Scientist: The target is the plasmid stabilization protein from Pararhizobium: MRPKRFRLSRLASRDLVEIYKFIAEKNPIAADRLVDELQQKIERFASLGMTGVSREEFREGLRAFFYKNYIIYFRSADSDILVLRIRHGKQKNRADDFPESDMT

The starting binder is this nanobody, numbered sequentially: QVQLQESGGGLVQAGGSLRLSCAASGSVSSLNRMTWYRQAPGKQREWVATMINEILEVYASSVEGRFTLSRDNAKNTVYLQMNSLKPEDTAVYYCNLYQNRRQYWGQGTQVTVSS

Here is the predicted structure of the unmutated complex.
Amino acid sequence: MRPKRFRLSRLASRDLVEIYKFIAEKNPIAADRLVDELQQKIERFASLGMTGVSREEFREGLRAFFYKNYIIYFRSADSDILVLRIRHGKQKNRADDFPESDMT
Amino acid sequence: QVQLQESGGGLVQAGGSLRLSCAASGSVSSLNRMTWYRQAPGKQREWVATMINEILEVYASSVEGRFTLSRDNAKNTVYLQMNSLKPEDTAVYYCNLYQNRRQYWGQGTQVTVSS
């Protein structure tokens, strides 16, 4: 069986850009390292078929896992996982943060 | 075993434009995480812009809206289009590639913006 792949939604991509910019203005080496680590963690998570924890209080099918101070929100699809948001662990979440247009 | 060569620097009047190039050679896996930095005399090196991947680019607040990244994968080259240049943009500009947890640096190209 092939391991699952991952994709980033438009909002997750925007989250990544904002995270990178925030760090890079102070420490661009750290920003590069973090993006590498996040990508590798997501790839490994997807390839191992891991399920994370439920976050269905925000949206049906929503799941999450953690890396450092970040929470990676995703849902599983047939052949991959779709990363929906990458949020700092202290950010408050609402259902509006996970629009249905990004769930496919 | 990556070598980076910047080019395209020069003297330009305020409000003008320049296009910098960073050509990569050697064991280059991709142009992702190609970054421009700049350093003015007596100041610390400053992050300018990064090509995170083939789709995502990010810019320092001081240059956003004026500078634009682009790439030519066939030539292993990243470009920095610098518009609406200000005297504050005067610096040596360096390209950097972050690959396999290592950094590779070019020699730099001088940009001088006169008022």
């Amino acid at each position: 069986m092939r391991p699952k792949r991952f994709r980033l939604s438009r909002l997750a991509s925007r989250d990544l850009v904002e995270i990178y910019k925030f760090i890079a203005e102070k420490n661009p080496i750290a920003a590069d390292r973090l993006v590498d680590e996040l990508q590798q963690k997501i790839e490994r998570f997807a390839s191992l078929g891991m399920t994370g924890v439920s976050r269905e209080e925000f949206r049906e099918g929503l799941r999450a896992f953690f890396y450092k101070n970040y929470i990676i929100y995703f849902r599983s699809a047939d052949s991959d996982i779709l990363v929906l948001r990458i949020r700092h662990g202290k950010q408050k979440n609402r259902a509006d943060d996970f629009p249905e247009s990004d769930m496919t | 075993q990556v070598q980076l060569q910047e080019s395209g620097g020069g003297l330009v009047q305020a409000g003008g434009s320049l296009r910098l190039s960073c050509a990569a050679s050697g064991s280059v896996s991709s142009l992702n995480r190609m970054t421009w930095y700049r350093q003015a005399p007596g100041k610390q090196r400053e992050w300018v812009a990064t090509m995170i991947n083939e789709i995502l680019e990010v810019y320092a607040s001081s240059v956003e809206g004026r500078f634009t990244l682009s790439r030519d994968n066939a030539k292993n080259t990243v470009y920095l289009q610098m518009n609406s240049l200000k005297p504050e943009d005067t610096a040596v500009y360096y390209c950097n590639l972050y690959q396999n947890r290592r950094q590779y640096w070019g020699q730099g190209t001088q940009v001088t913006v006169s008022s």

Colleague: All structures and outcomes here are computed predictions, not measurements.

Scientist: Is V58→L + Y98→W in the binder predicted to bind better, worse or the same?

Colleague: Far worse. V58, in CDR2, rests against target V17, Y20 and K21, and Y98, in CDR3, against target D32 and D36. The candidate has no reliable pose, so I can't blame either substitution individually.

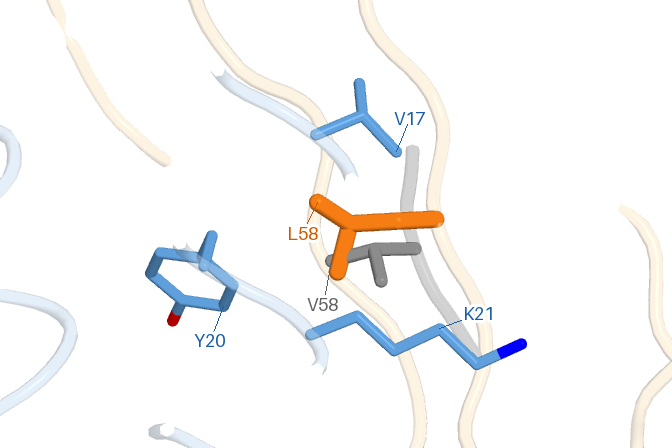
V58→L beside target V17, Y20 and K21, with the old side chain gray, the new one orange and target residues blue. Here and below, any dashes link polar atoms that lie close in one sampled model; some don't hold up in repeat predictions, and the text doesn't count them.

Scientist: Does T50→I + Y98→H weaken or strengthen the modelled association?

Colleague: It weakens it greatly, again with no dependable pose. T50, in CDR2, hydrogen-bonds to target Y20, which an isoleucine side chain cannot do. That may matter, but Y98 changes too.

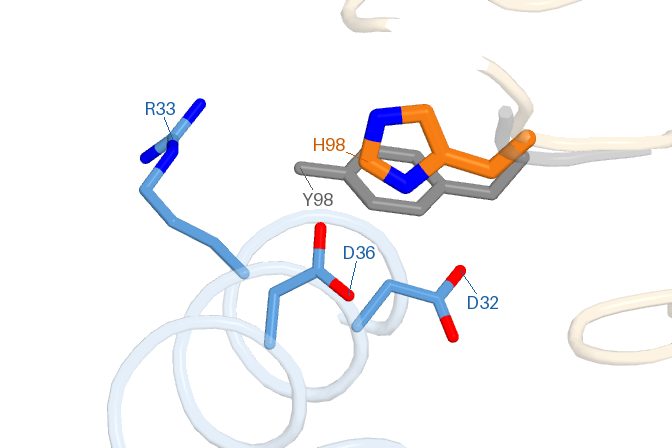
Y98→H, superimposed on the earlier pose, with target D32, R33 and D36.

Scientist: Should E57→M + V58→W go into affinity maturation?

Colleague: No, predicted binding falls sharply. E57, in CDR2, only grazes target V17, whereas V58 sits against the helix, where tryptophan may be too large. With no convincing pose, that remains a guess.

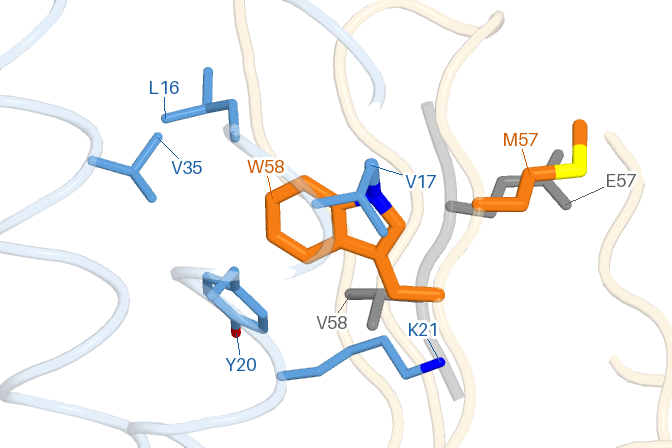
E57→M + V58→W near target L16, V17, Y20, K21 and V35.

Scientist: How does V28→I compare with the best design so far?

Colleague: Predicted binding is about the same. Neither side chain at this CDR1 position keeps steady contact with the target, so we retain valine.

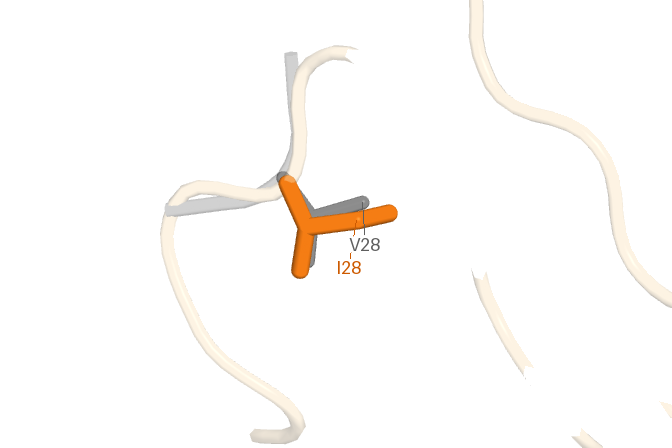
V28→I, with no target residue near enough to draw.

Scientist: Does T50→V alone strengthen or weaken the association?

Colleague: It weakens it greatly in the prediction. Valine has nearly threonine's shape and still touches target Y20, but lacks the hydroxyl for the hydrogen bond. Contacts shift elsewhere too: framework W47 loses target K21 and E25, and framework S61 loses its backbone bond to E25. New contacts from binder R33 and Y98 don't compensate. I infer that the hydroxyl helps seat the binder.

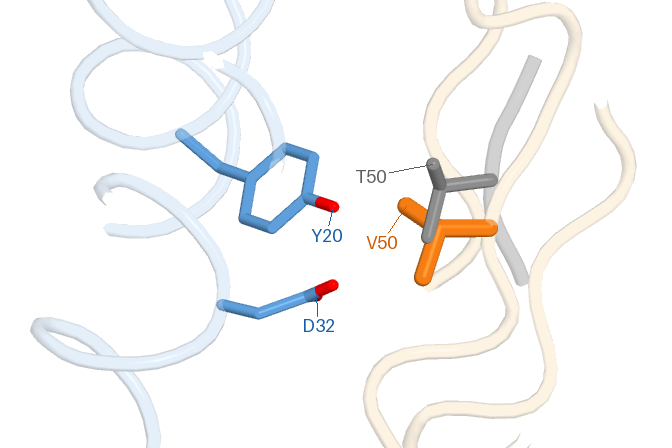
T50→V with target Y20 and D32.

Scientist: Is L56→F worth carrying forward?

Colleague: No, it is expected to undermine binding. Both side chains at this CDR2 position lie against target S13 and V17. Binder R33 gains contact with target Y20 and binder R101 bonds to target Q40, while binder Q103 loses target I29. Perhaps the ring nudges the pose, but the contacts give no clear cause.

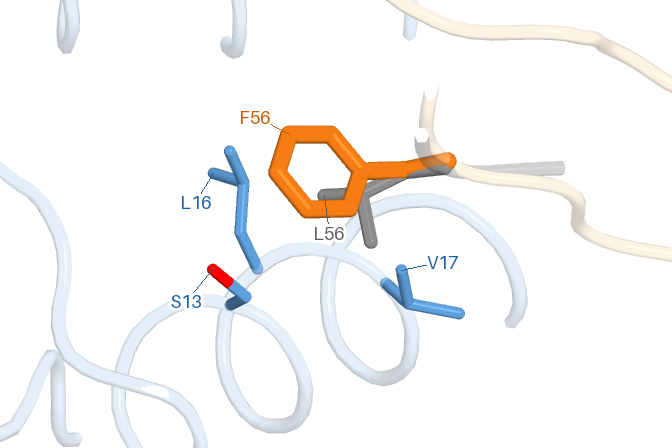
L56→F with target S13, L16 and V17.

Scientist: Is T35→I better, worse or the same?

Colleague: Worse, by prediction. T35, in CDR1, only brushes target Y20. Isoleucine reaches target D32, and binder R33 loses its hydrogen bond to that residue's backbone. A greasy group beside a carboxylate seems a poor exchange for that bond.

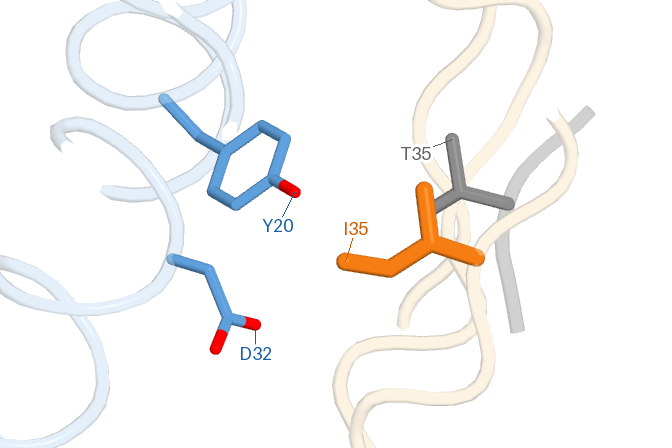
T35→I with target Y20 and D32.

Scientist: What does V58→L + Y98→L do to the association?

Colleague: It greatly weakens the computed association, leaving no trustworthy pose to compare with the old contacts. Both candidates containing L58 fare badly, which casts suspicion on it, though both also replace Y98.

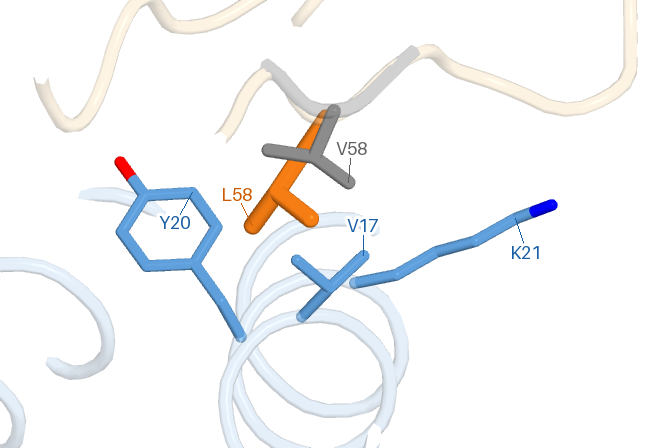
V58→L, superimposed on the earlier pose, with target V17, Y20 and K21.

Scientist: Should L31→R go into the maturation round?

Colleague: Yes, it boosts predicted binding. L31, in CDR1, has no lasting target contact, whereas the long, positive arginine forms a salt bridge with target E43. Binder R33 also gains contact with target Y20. The added charge pair probably explains the gain, and this becomes the best design so far.

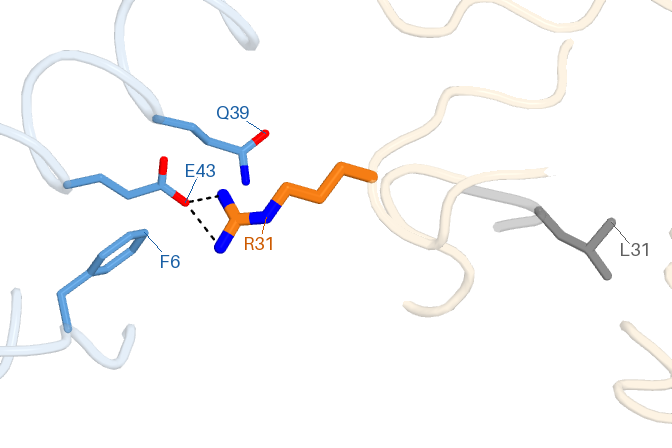
L31→R with target F6, Q39 and E43, the earlier binder superimposed on the candidate's pose.

Scientist: With R31 in place, how does Y98→V compare?

Colleague: About the same in the model. Tyrosine leans on target D32 and D36, while the shorter valine hardly reaches them. The ring's contact apparently contributes little, but Y98 stays.

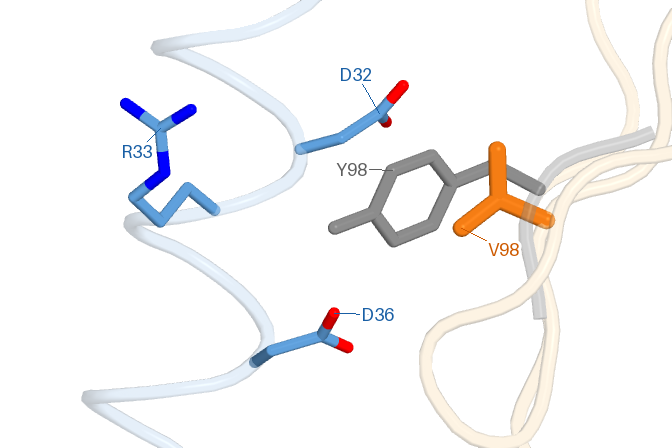
Y98→V with target D32, R33 and D36.

Scientist: Does I52→W weaken or strengthen binding?

Colleague: It is predicted to weaken it greatly. I52, in CDR2, rests on target Y20, and tryptophan touches L16, V17 and V35 as well. Broader hydrophobic contact sounds attractive, but the bulky ring may crowd the site.

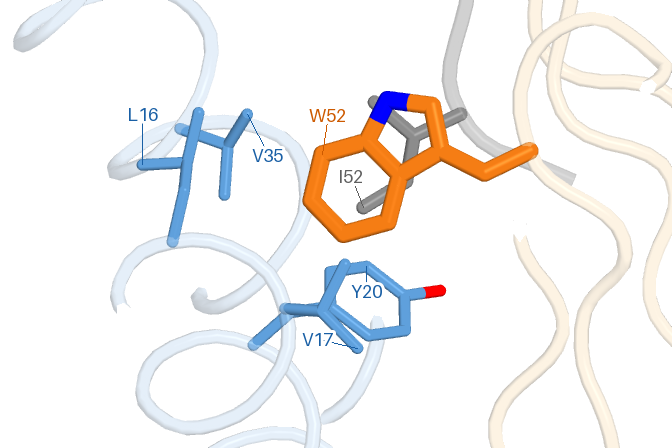
I52→W with target L16, V17, Y20 and V35.

Scientist: Would you take Y98→F forward?

Colleague: It's optional, as modelled binding is essentially unaffected. Phenylalanine keeps the contacts with target D32 and D36, suggesting that the hydroxyl is dispensable. We keep tyrosine.

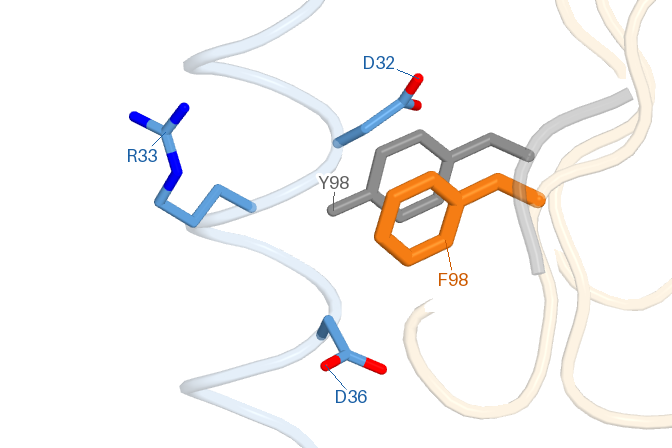
Y98→F with target D32, R33 and D36.

Scientist: Is L56→I better, worse or level with the best design so far?

Colleague: About level, computationally. Isoleucine keeps target S13 but loses V17, and binder R33 loses target Y20. An aliphatic side chain of the same size seems tolerated, and L56 remains.

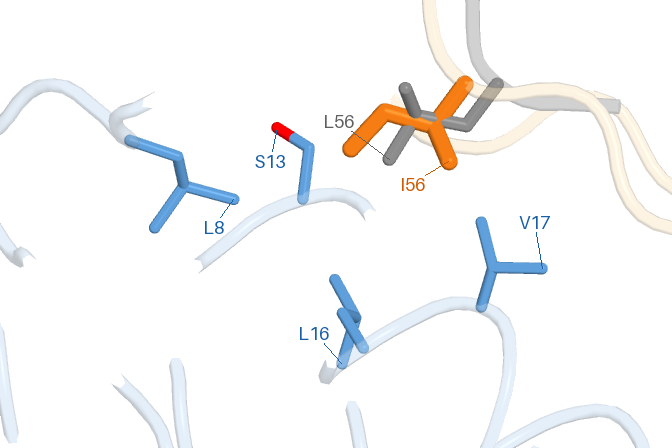
L56→I with target L8, S13, L16 and V17.

Scientist: Does V58→I + Y98→R strengthen or weaken the association?

Colleague: It weakens the predicted association severely. I58 keeps valine's contacts with target V17, Y20 and K21. R98 still touches target D32 and forms a salt bridge with D36, while binder R33 loses target Y20. These contacts don't explain so large a drop, and neither substitution is tested alone.

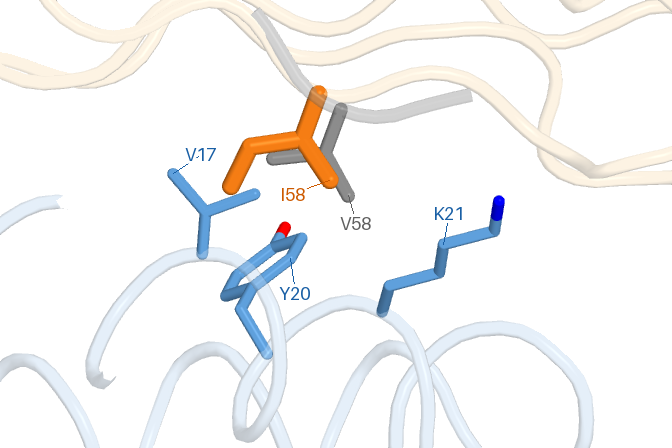
V58→I with target V17, Y20 and K21.

Scientist: Does R31→W + L56→V belong in affinity maturation?

Colleague: No, expected binding declines. Tryptophan trades the salt bridge with target E43 for contact with F6 and Q39, and the shorter valine scarcely reaches target S13 and V17. Either loss could be responsible.

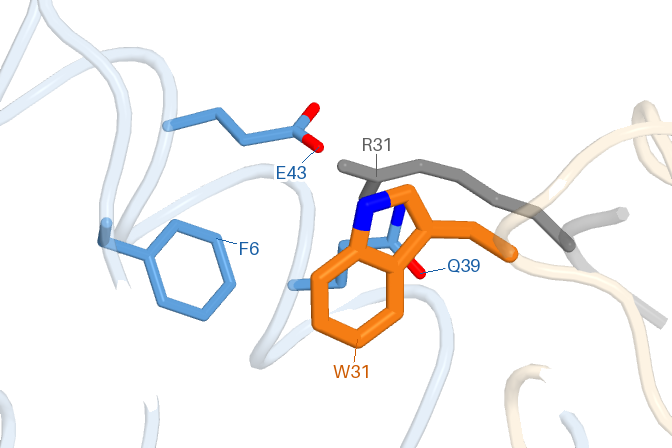
R31→W with target F6, Q39 and E43.

Scientist: Where does R33→L + Q103→Y stand against the best design so far?

Colleague: It is predicted to bind better. In CDR1, leucine keeps contact with target Y20 but gives up arginine's contact with V35 and salt bridges to D32 and D36. In CDR3, glutamine only skims target I29, whereas tyrosine lies against I29 and D32 and hydrogen-bonds to D32. Binder R31 also gains target Q39, and binder Y59's backbone bonds to target K21. Tyrosine may take over at D32, but the credit belongs to the pair, and both carry forward.

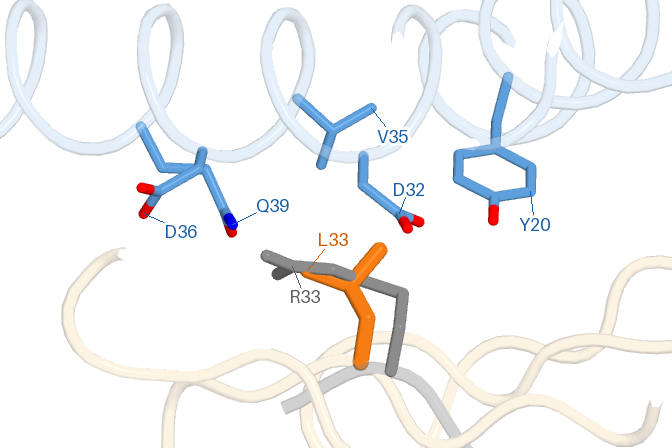
R33→L with target Y20, D32, V35, D36 and Q39.

Scientist: Does R31→K + N53→S weaken or strengthen that design's association?

Colleague: Neither, in the prediction. Lysine preserves the salt bridge with target E43, though it loses Q39 and sits near the like charge of target R5. Serine, in CDR2, preserves asparagine's hydrogen bond to Q39. Binder Y59's backbone bond disappears. The retained polar pairings seem sufficient, but we keep R31 and N53.

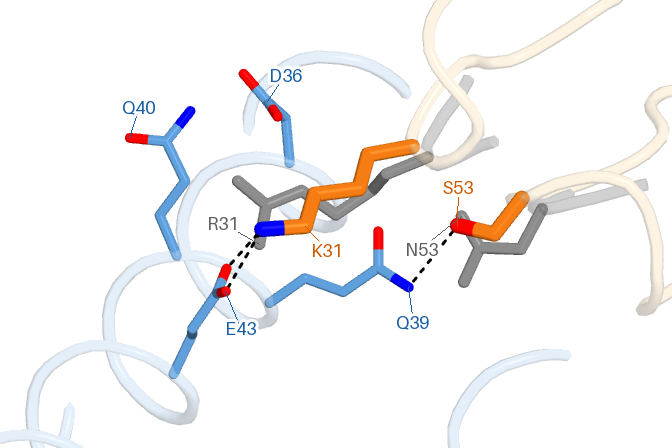
R31→K + N53→S with target D36, Q39, Q40 and E43.

Scientist: Should N53→R + V58→W go forward?

Colleague: No, computed binding drops steeply, and no credible pose emerges. Larger side chains replace both the asparagine bonded to target Q39 and the valine against V17, Y20 and K21. W58 again accompanies a large loss, though again with a partner.

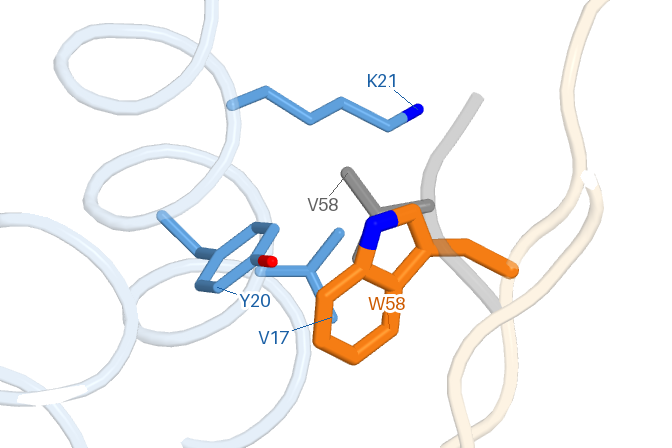
V58→W with target V17, Y20 and K21.

Scientist: Is L33→N + Y59→W better, worse or the same?

Colleague: About the same, as modelled. Asparagine exchanges leucine's contact with target Y20 for a hydrogen bond to D32. Position 59, in CDR2, bonds to target K21 through its backbone, which tryptophan preserves. Neither substitution is adopted.

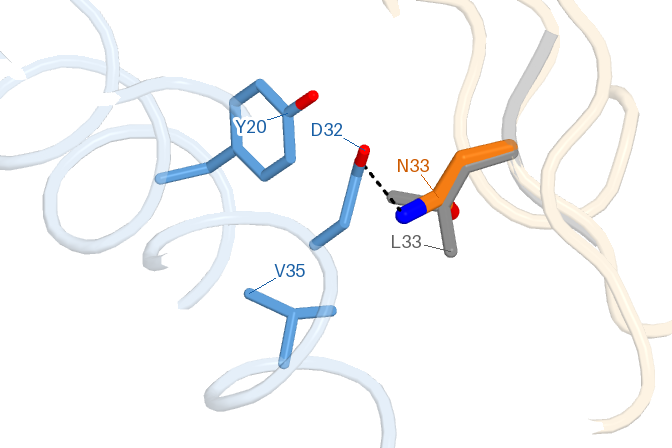
L33→N with target Y20, D32 and V35.

Scientist: Which design is best overall?

Colleague: The one with L31→R + R33→L + Q103→Y, predicted to bind far better than the start, with a confidently modelled interface: QVQLQESGGGLVQAGGSLRLSCAASGSVSSRNLMTWYRQAPGKQREWVATMINEILEVYASSVEGRFTLSRDNAKNTVYLQMNSLKPEDTAVYYCNLYQNRRYYWGQGTQVTVSS

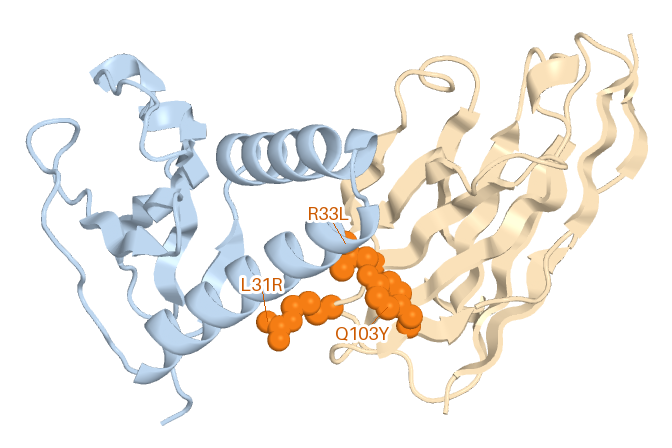
The final complex, with the target pale blue, the binder pale orange and side chains that differ from the start as orange spheres.

Scientist: So what does this target want from a binder?

Colleague: The predictions favor a close fit around target Y20, which binder L33, W47, T50, I52 and V58 all touch. They favor threonine's hydroxyl at 50 and a medium aliphatic side chain at 52, with leucine or isoleucine at 56. Valine is the cautious choice at 58: every candidate enlarging it fares far worse, although always with another substitution. The framework contributes too, with Y37 and W47 against target P28, S61 bonded to E25 and E64 paired with K21, though these go unvaried.

Further along the site, they favor a positive residue at 31 for target E43, a small hydrogen-bonding residue at 53 for Q39, and tyrosine at 103 for I29 and D32, alongside leucine or perhaps asparagine at 33. Position 98 tolerates tyrosine, phenylalanine or valine. They disfavor valine at 50, tryptophan at 52, phenylalanine at 56 and isoleucine at 35. Extra contacts or salt bridges alone don't guarantee better predicted binding.